Student: The binder covers a mostly helical surface on a transcriptional regulator from Actinomycetes, where small and hydrophobic side chains lie among acidic ones beside a short loop. It is an antibody Fv, with heavy (HC) and light (LC) chains each numbered sequentially.

The target: MASARQISGPCQAWPEDGAFIREVLDRIGDKWTVLVVSTLSAGVLRYSDLQASIPGISQRMLTQTLKHLERDGLISRTAYAEVPPRVEYELTDLGRSLLEAVSAMADWAATHHREIAGNRAVSERTGVGRGRASAGAARE

The starting binder: VH: EVQLLESGGGLVQPGGSLRLSCAASGFDFSESIMHWVRQAPGKGLEWVSSILNAGTRSYYNYKVKGRFTISRDNSKNTLYLQMNSLRAEDTAVYYCARQYFIYLDIWGQGTMVTVSS VL: DIQMTQSPSSVSASVGDRVTITCRASQGIYSLLAWYQQKPGKAPKLLIYAASRLQSGVPSRFSGSGSGTDFTLTISSLQPEDFATYYCQQIFKRPATFGQGTRLEIK

Tutor: Structures and outcomes alike are computed rather than measured, with each binding change reflecting how a prediction model rates the interface. Binder residues carry HC or LC; the others belong to the target. Each mutant is compared with its parent, the best design so far.

Student: What happens with HC R57->H, HC Y103->L, LC L32->M and LC R94->L?

Tutor: This mutant ranks far worse. In the parent, HC R57 forms salt bridges with D49 and E88, LC L32 rests against L99 and E100, and LC R94 hydrogen-bonds to the A42 backbone, while HC Y103 grazes S103. The mutant cannot be placed reliably, so its contacts are unknown.

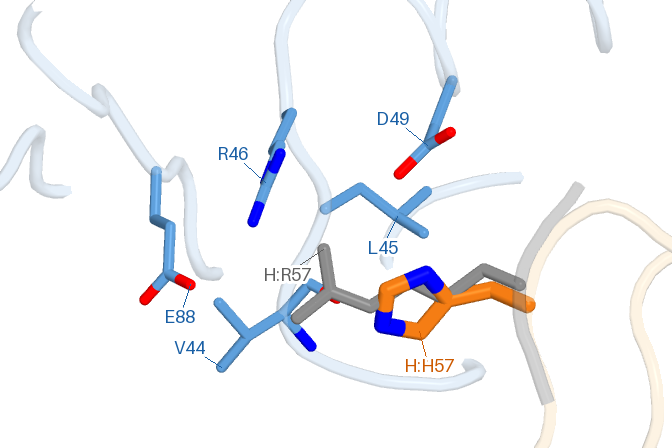
HC R57->H near R46, D49 and E88, with the old side chain gray, the new one orange and target residues blue. Only one of the repeated predictions is pictured each time, with dashes for its possible hydrogen bonds; the text follows the consensus of the predictions, so the two can differ.

Student: And HC L52->G with HC R57->P?

Tutor: Predicted binding is reduced. Both positions in CDR-H2, the second heavy-chain binding loop, lose contact with D49. Proline lies against A42, G43 and L45 but cannot form salt bridges. Neighbouring HC T56 also loses its hydrogen bond to D49, suggesting that flexible glycine and constrained proline reshape the loop.

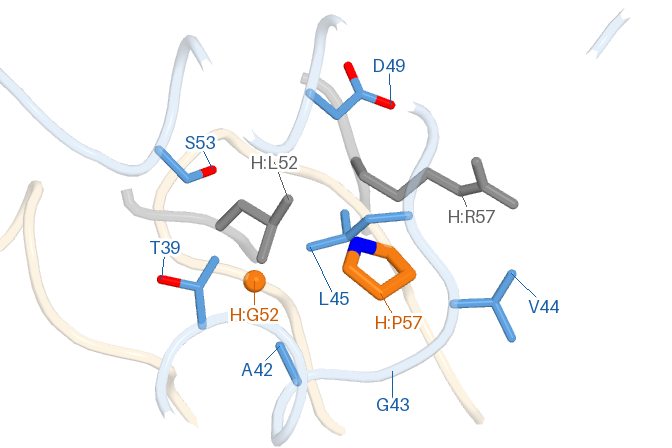
HC R57->P and HC L52->G near A42, L45 and D49.

Student: What about HC L52->R, HC A54->Y, LC F92->V and LC R94->Y?

Tutor: They are predicted to impair binding greatly. The original residues contact D49, A52, the D93/R96 patch and A42, respectively. Larger side chains may crowd CDR-H2, but no dependable bound structure emerges to support that idea.

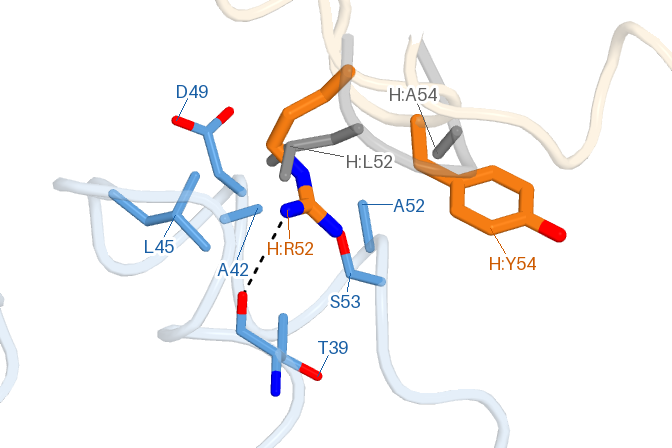
HC L52->R and HC A54->Y near D49, A52 and S53.

Student: How do HC F101->L and LC R94->Q fare?

Tutor: The mutant ranks better and becomes the parent. In CDR-H3, phenylalanine meets A106, whereas leucine reaches S103 and D107 too. HC Y100 gains a hydrogen bond to D107 and HC I102 settles against S103, so the more flexible leucine may fit this helix better. LC Q94 keeps the bond to the A42 backbone without a charge. Either edit could be responsible.

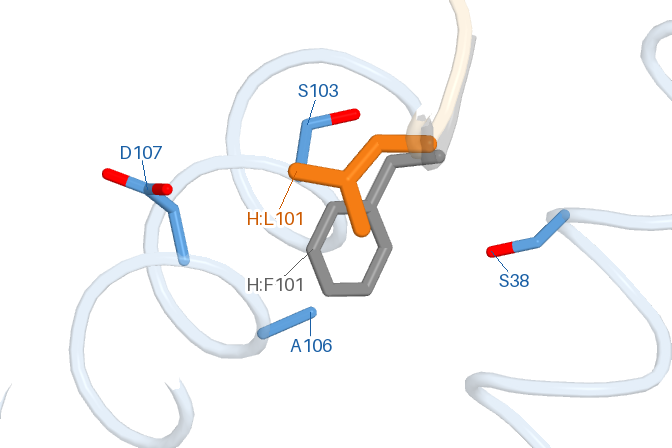
HC F101->L near S103, A106 and D107.

Student: What follows from HC L52->V, HC R57->K, HC Y103->K and LC S31->K?

Tutor: Predicted binding is improved, and all four carry forward. HC K103 forms a salt bridge with D107, though HC Y100 and HC L101 lose their contacts there. LC K31 lies against E100, which serine only brushes. HC V52 and HC K57 trade D49 for hydrophobic L45, giving up arginine's salt bridges but also its closeness to positive R46. Lysines plausibly suit the acidic helix, though no edit is isolated.

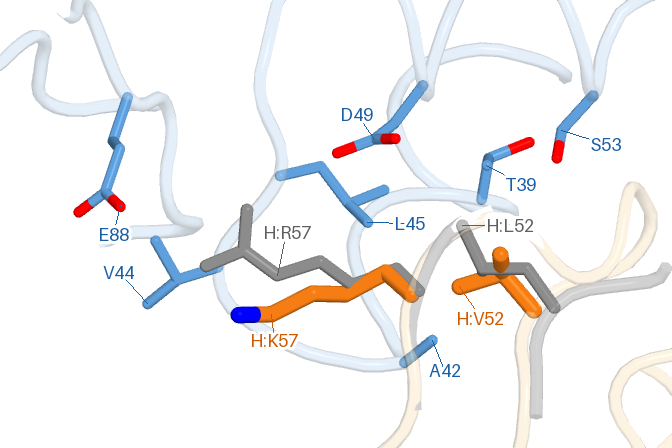
HC R57->K and HC L52->V near L45, D49 and E88.

Student: And LC Y30->V with LC L32->F?

Tutor: That ranks worse. In CDR-L1, valine loses tyrosine's contacts with D93 and S97, probably for lack of reach. Phenylalanine keeps R96 but exchanges E100 for L99.

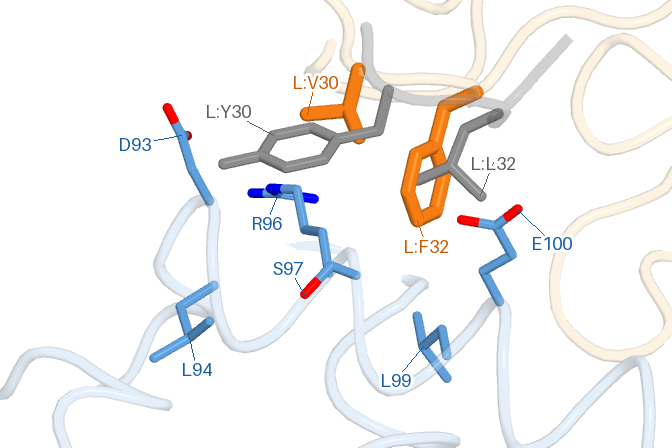
LC L32->F and LC Y30->V near D93, R96, S97 and E100.

Student: What about HC L101->N, LC L32->A, LC Y49->K and LC F92->N?

Tutor: These are predicted to impair binding. HC N101 adds hydrogen bonds to S41 and S103, and LC K49 replaces tyrosine's hydrogen bond to D107 with a salt bridge. However, LC A32 largely withdraws from R96 and E100, LC N92 leaves D93, and LC K93 loses its salt bridge to D93. The new polar contacts apparently cannot repay those losses.

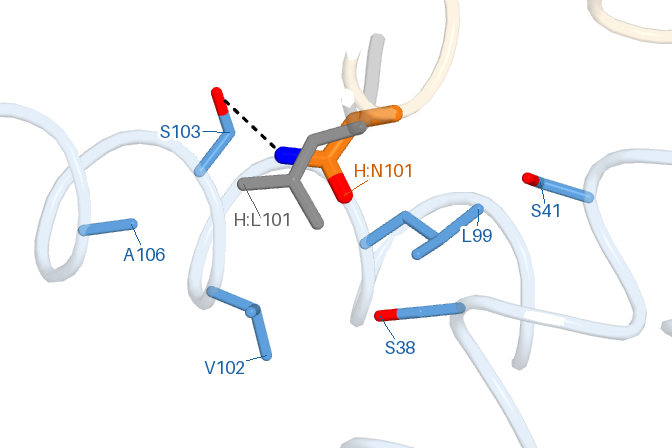
HC L101->N near S41, V102 and S103.

Student: What do HC D28->T and LC A96->G do?

Tutor: Predicted binding is essentially unchanged, so the parent stays. Neither position has a lasting contact with the target, before or after.

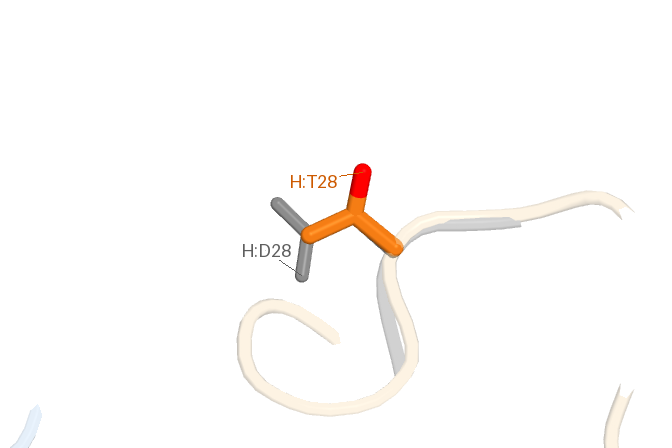
HC D28->T, with no target residue close enough to draw.

Student: And HC I33->N with HC A54->S?

Tutor: The mutant ranks about the same. HC S54 keeps A52 and hydrogen-bonds to S53 through its side chain rather than its backbone, and HC N53 gains a bond there. HC N33 only skims A42, where isoleucine packs, and HC Q99 loses its bond to S41. Gains and losses may cancel.

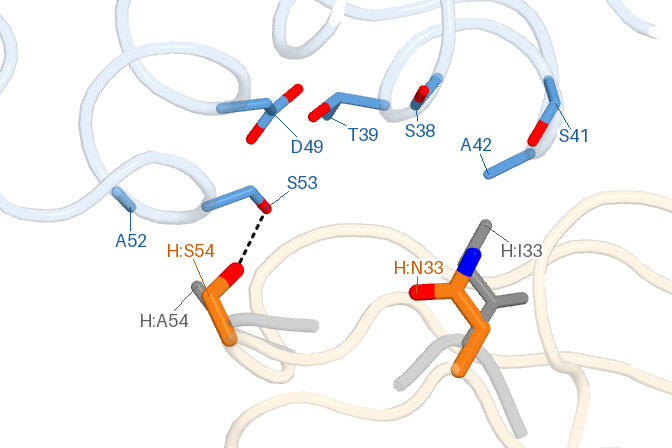
HC A54->S and HC I33->N near A42, A52 and S53.

Student: How about HC S32->Y, HC N53->L, HC K57->R and LC A96->G?

Tutor: There is no clear change in predicted binding. Arginine recovers the salt bridges to D49 and E88, perhaps offset by repulsion from R46. HC L53 stays against S53 without asparagine's hydrogen bond. HC Y32 scarcely reaches E140, and LC G96 remains out of contact.

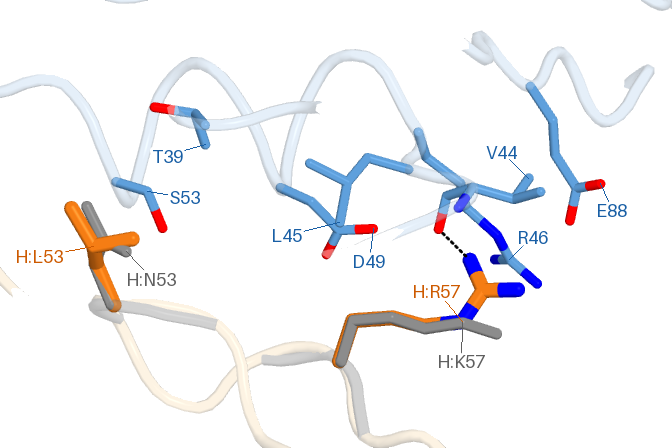
HC K57->R and HC N53->L near R46, D49, S53 and E88.

Student: What comes of HC I33->N, HC Q99->A, HC Y100->D and LC I91->V?

Tutor: Together they are predicted to improve binding, making this the parent. Their own contacts don't explain it: HC N33 loosens from A42, HC A99 loses the S41 hydrogen bond, HC D100 sits near similarly charged D107, and LC V91 makes no steady contact. The benefit may be indirect, since HC L101 now reaches S38, HC Y59 regains packing against V44 and HC N53 adds a bond to S53, although other CDR-H2 contacts disappear.

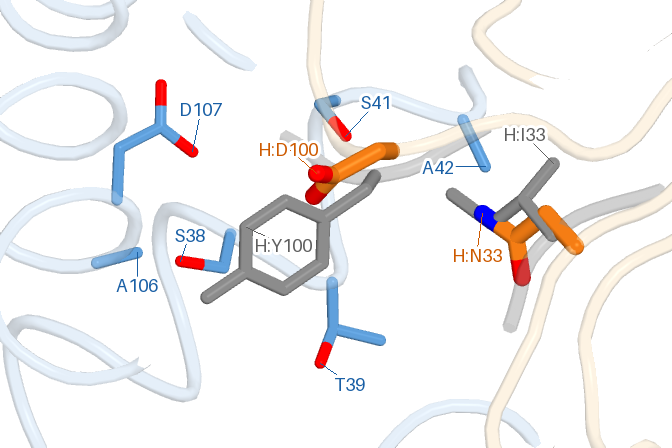
HC I33->N and HC Y100->D near A42, A106 and D107.

Student: And HC Y59->K, HC L101->V, LC L32->Y and LC Y49->F?

Tutor: Predicted binding is sharply reduced. HC Y59 covers A42, G43 and V44 and bonds to the V44 backbone, while lysine hardly meets that stretch. LC F49 lacks the hydroxyl that bonds to D107, and HC V101 exchanges V102 and S103 for L99. LC Y32 gains a bond to the R96 backbone but leaves E100.

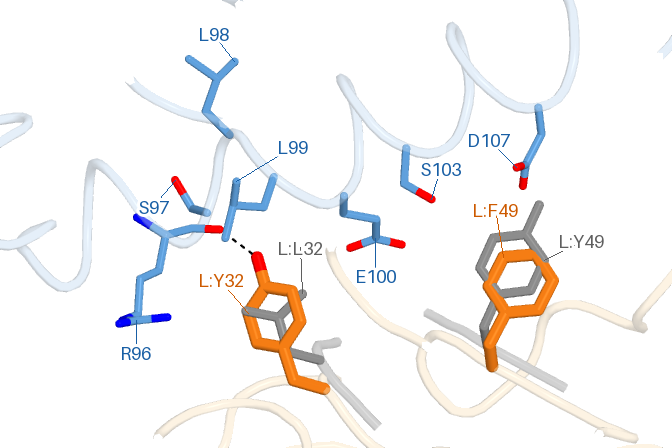
LC L32->Y and LC Y49->F near R96, E100 and D107.

Student: What do HC D28->T and LC A96->G do on this parent?

Tutor: Again the ranking is about level. Both positions remain off the interface, and LC Y30 loses its D93 contact at no evident cost.

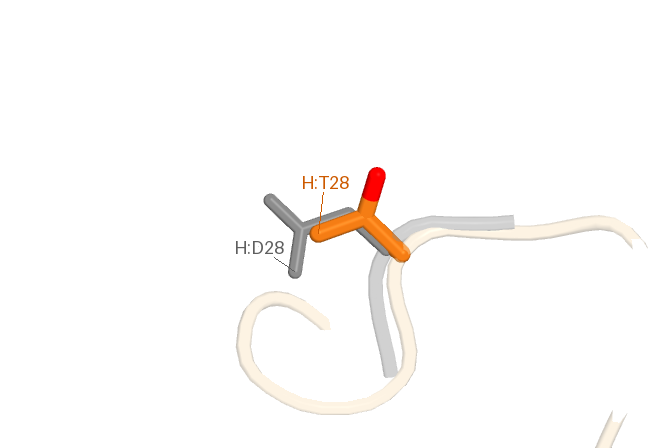
HC D28->T, with no target residue within drawing range.

Student: And HC D28->T paired with HC S32->M?

Tutor: Predicted binding stays much the same. Neither CDR-H1 position engages the target, though LC K31 gains a salt bridge with E100 elsewhere.

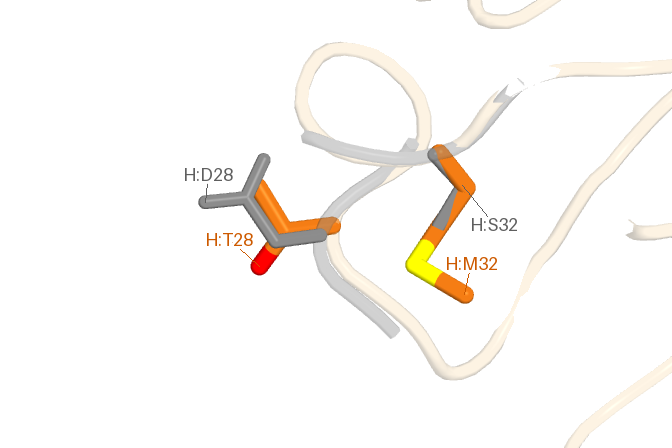
HC D28->T and HC S32->M, with no target residue near enough to show.

Student: What about HC S32->M with LC A96->G?

Tutor: This mutant ranks alongside the parent, which is retained. Neither old nor new residues hold a target contact, which probably explains the tolerance.

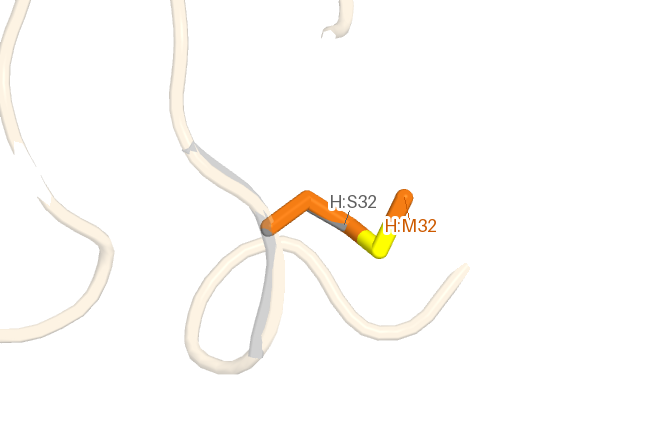
HC S32->M, with no target residue close enough to appear.

Student: How do HC N53->G, HC Y59->F, LC L32->W and LC Y49->F fare?

Tutor: They rank far worse. Glycine abandons S53. HC F59 still lies against A42 and G43 but cannot bond to V44, and LC F49 loses D107. LC W32 adds a hydrogen bond to D93, while HC T56 loses its bond to D49. The missing tyrosine hydroxyls are plausible causes, among several.

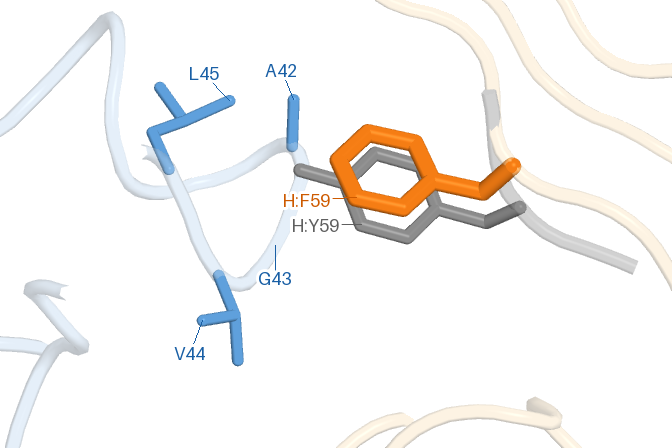
HC Y59->F near A42, G43, V44 and L45.

Student: And HC Y59->I with LC A50->L?

Tutor: The pair is predicted to impair binding. Isoleucine merely brushes A42 and G43 and loses the V44 bond. LC L50 fits against E100 and S103, but LC L32 and HC I102 lose their respective contacts there, suggesting that it displaces its neighbours.

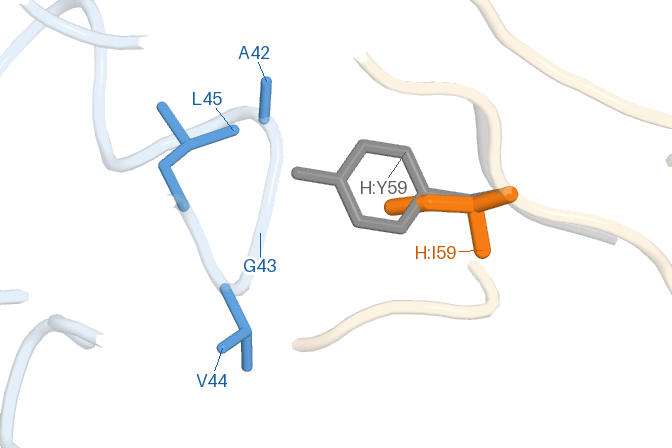
HC Y59->I near A42, G43, V44 and L45.

Student: Which design is best overall?

Tutor: It carries HC I33->N, HC L52->V, HC R57->K, HC Q99->A, HC Y100->D, HC F101->L, HC Y103->K, LC S31->K, LC I91->V and LC R94->Q. It ranks far better than the start, with a confidently predicted interface.

Its sequence: VH: EVQLLESGGGLVQPGGSLRLSCAASGFDFSESNMHWVRQAPGKGLEWVSSIVNAGTKSYYNYKVKGRFTISRDNSKNTLYLQMNSLRAEDTAVYYCARADLIKLDIWGQGTMVTVSS VL: DIQMTQSPSSVSASVGDRVTITCRASQGIYKLLAWYQQKPGKAPKLLIYAASRLQSGVPSRFSGSGSGTDFTLTISSLQPEDFATYYCQQVFKQPATFGQGTRLEIK

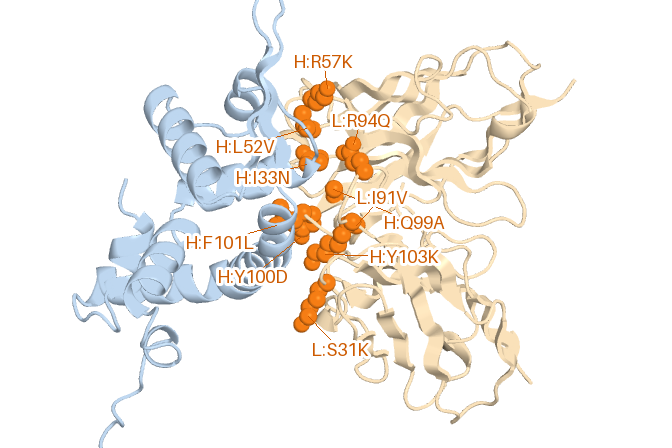
The whole final complex, with the target pale blue, the binder pale orange and side chains differing from the start as orange spheres.

Student: So what does this target want from a binder?

Tutor: The predictions favor tyrosines that both pack and hydrogen-bond: HC Y59 at the V44 loop and framework residue LC Y49 at D107. Along the helix from D93 to D107, they favor aliphatic HC L101, HC I102 and LC L32, aromatic LC Y30 and LC F92, and lysines facing acids: LC K93 at D93, LC K31 at E100 and HC K103 at D107. Neutral polar HC N53, HC T56 and LC Q94 supply hydrogen bonds to S53, D49 and A42.

They disfavor trading packing for polar contacts, putting glycine and proline together into CDR-H2, and replacing HC Y59, LC Y49 or LC L32. Every mutant altering one of those three ranks worse, but the edits always come in groups, so each position's importance remains an inference.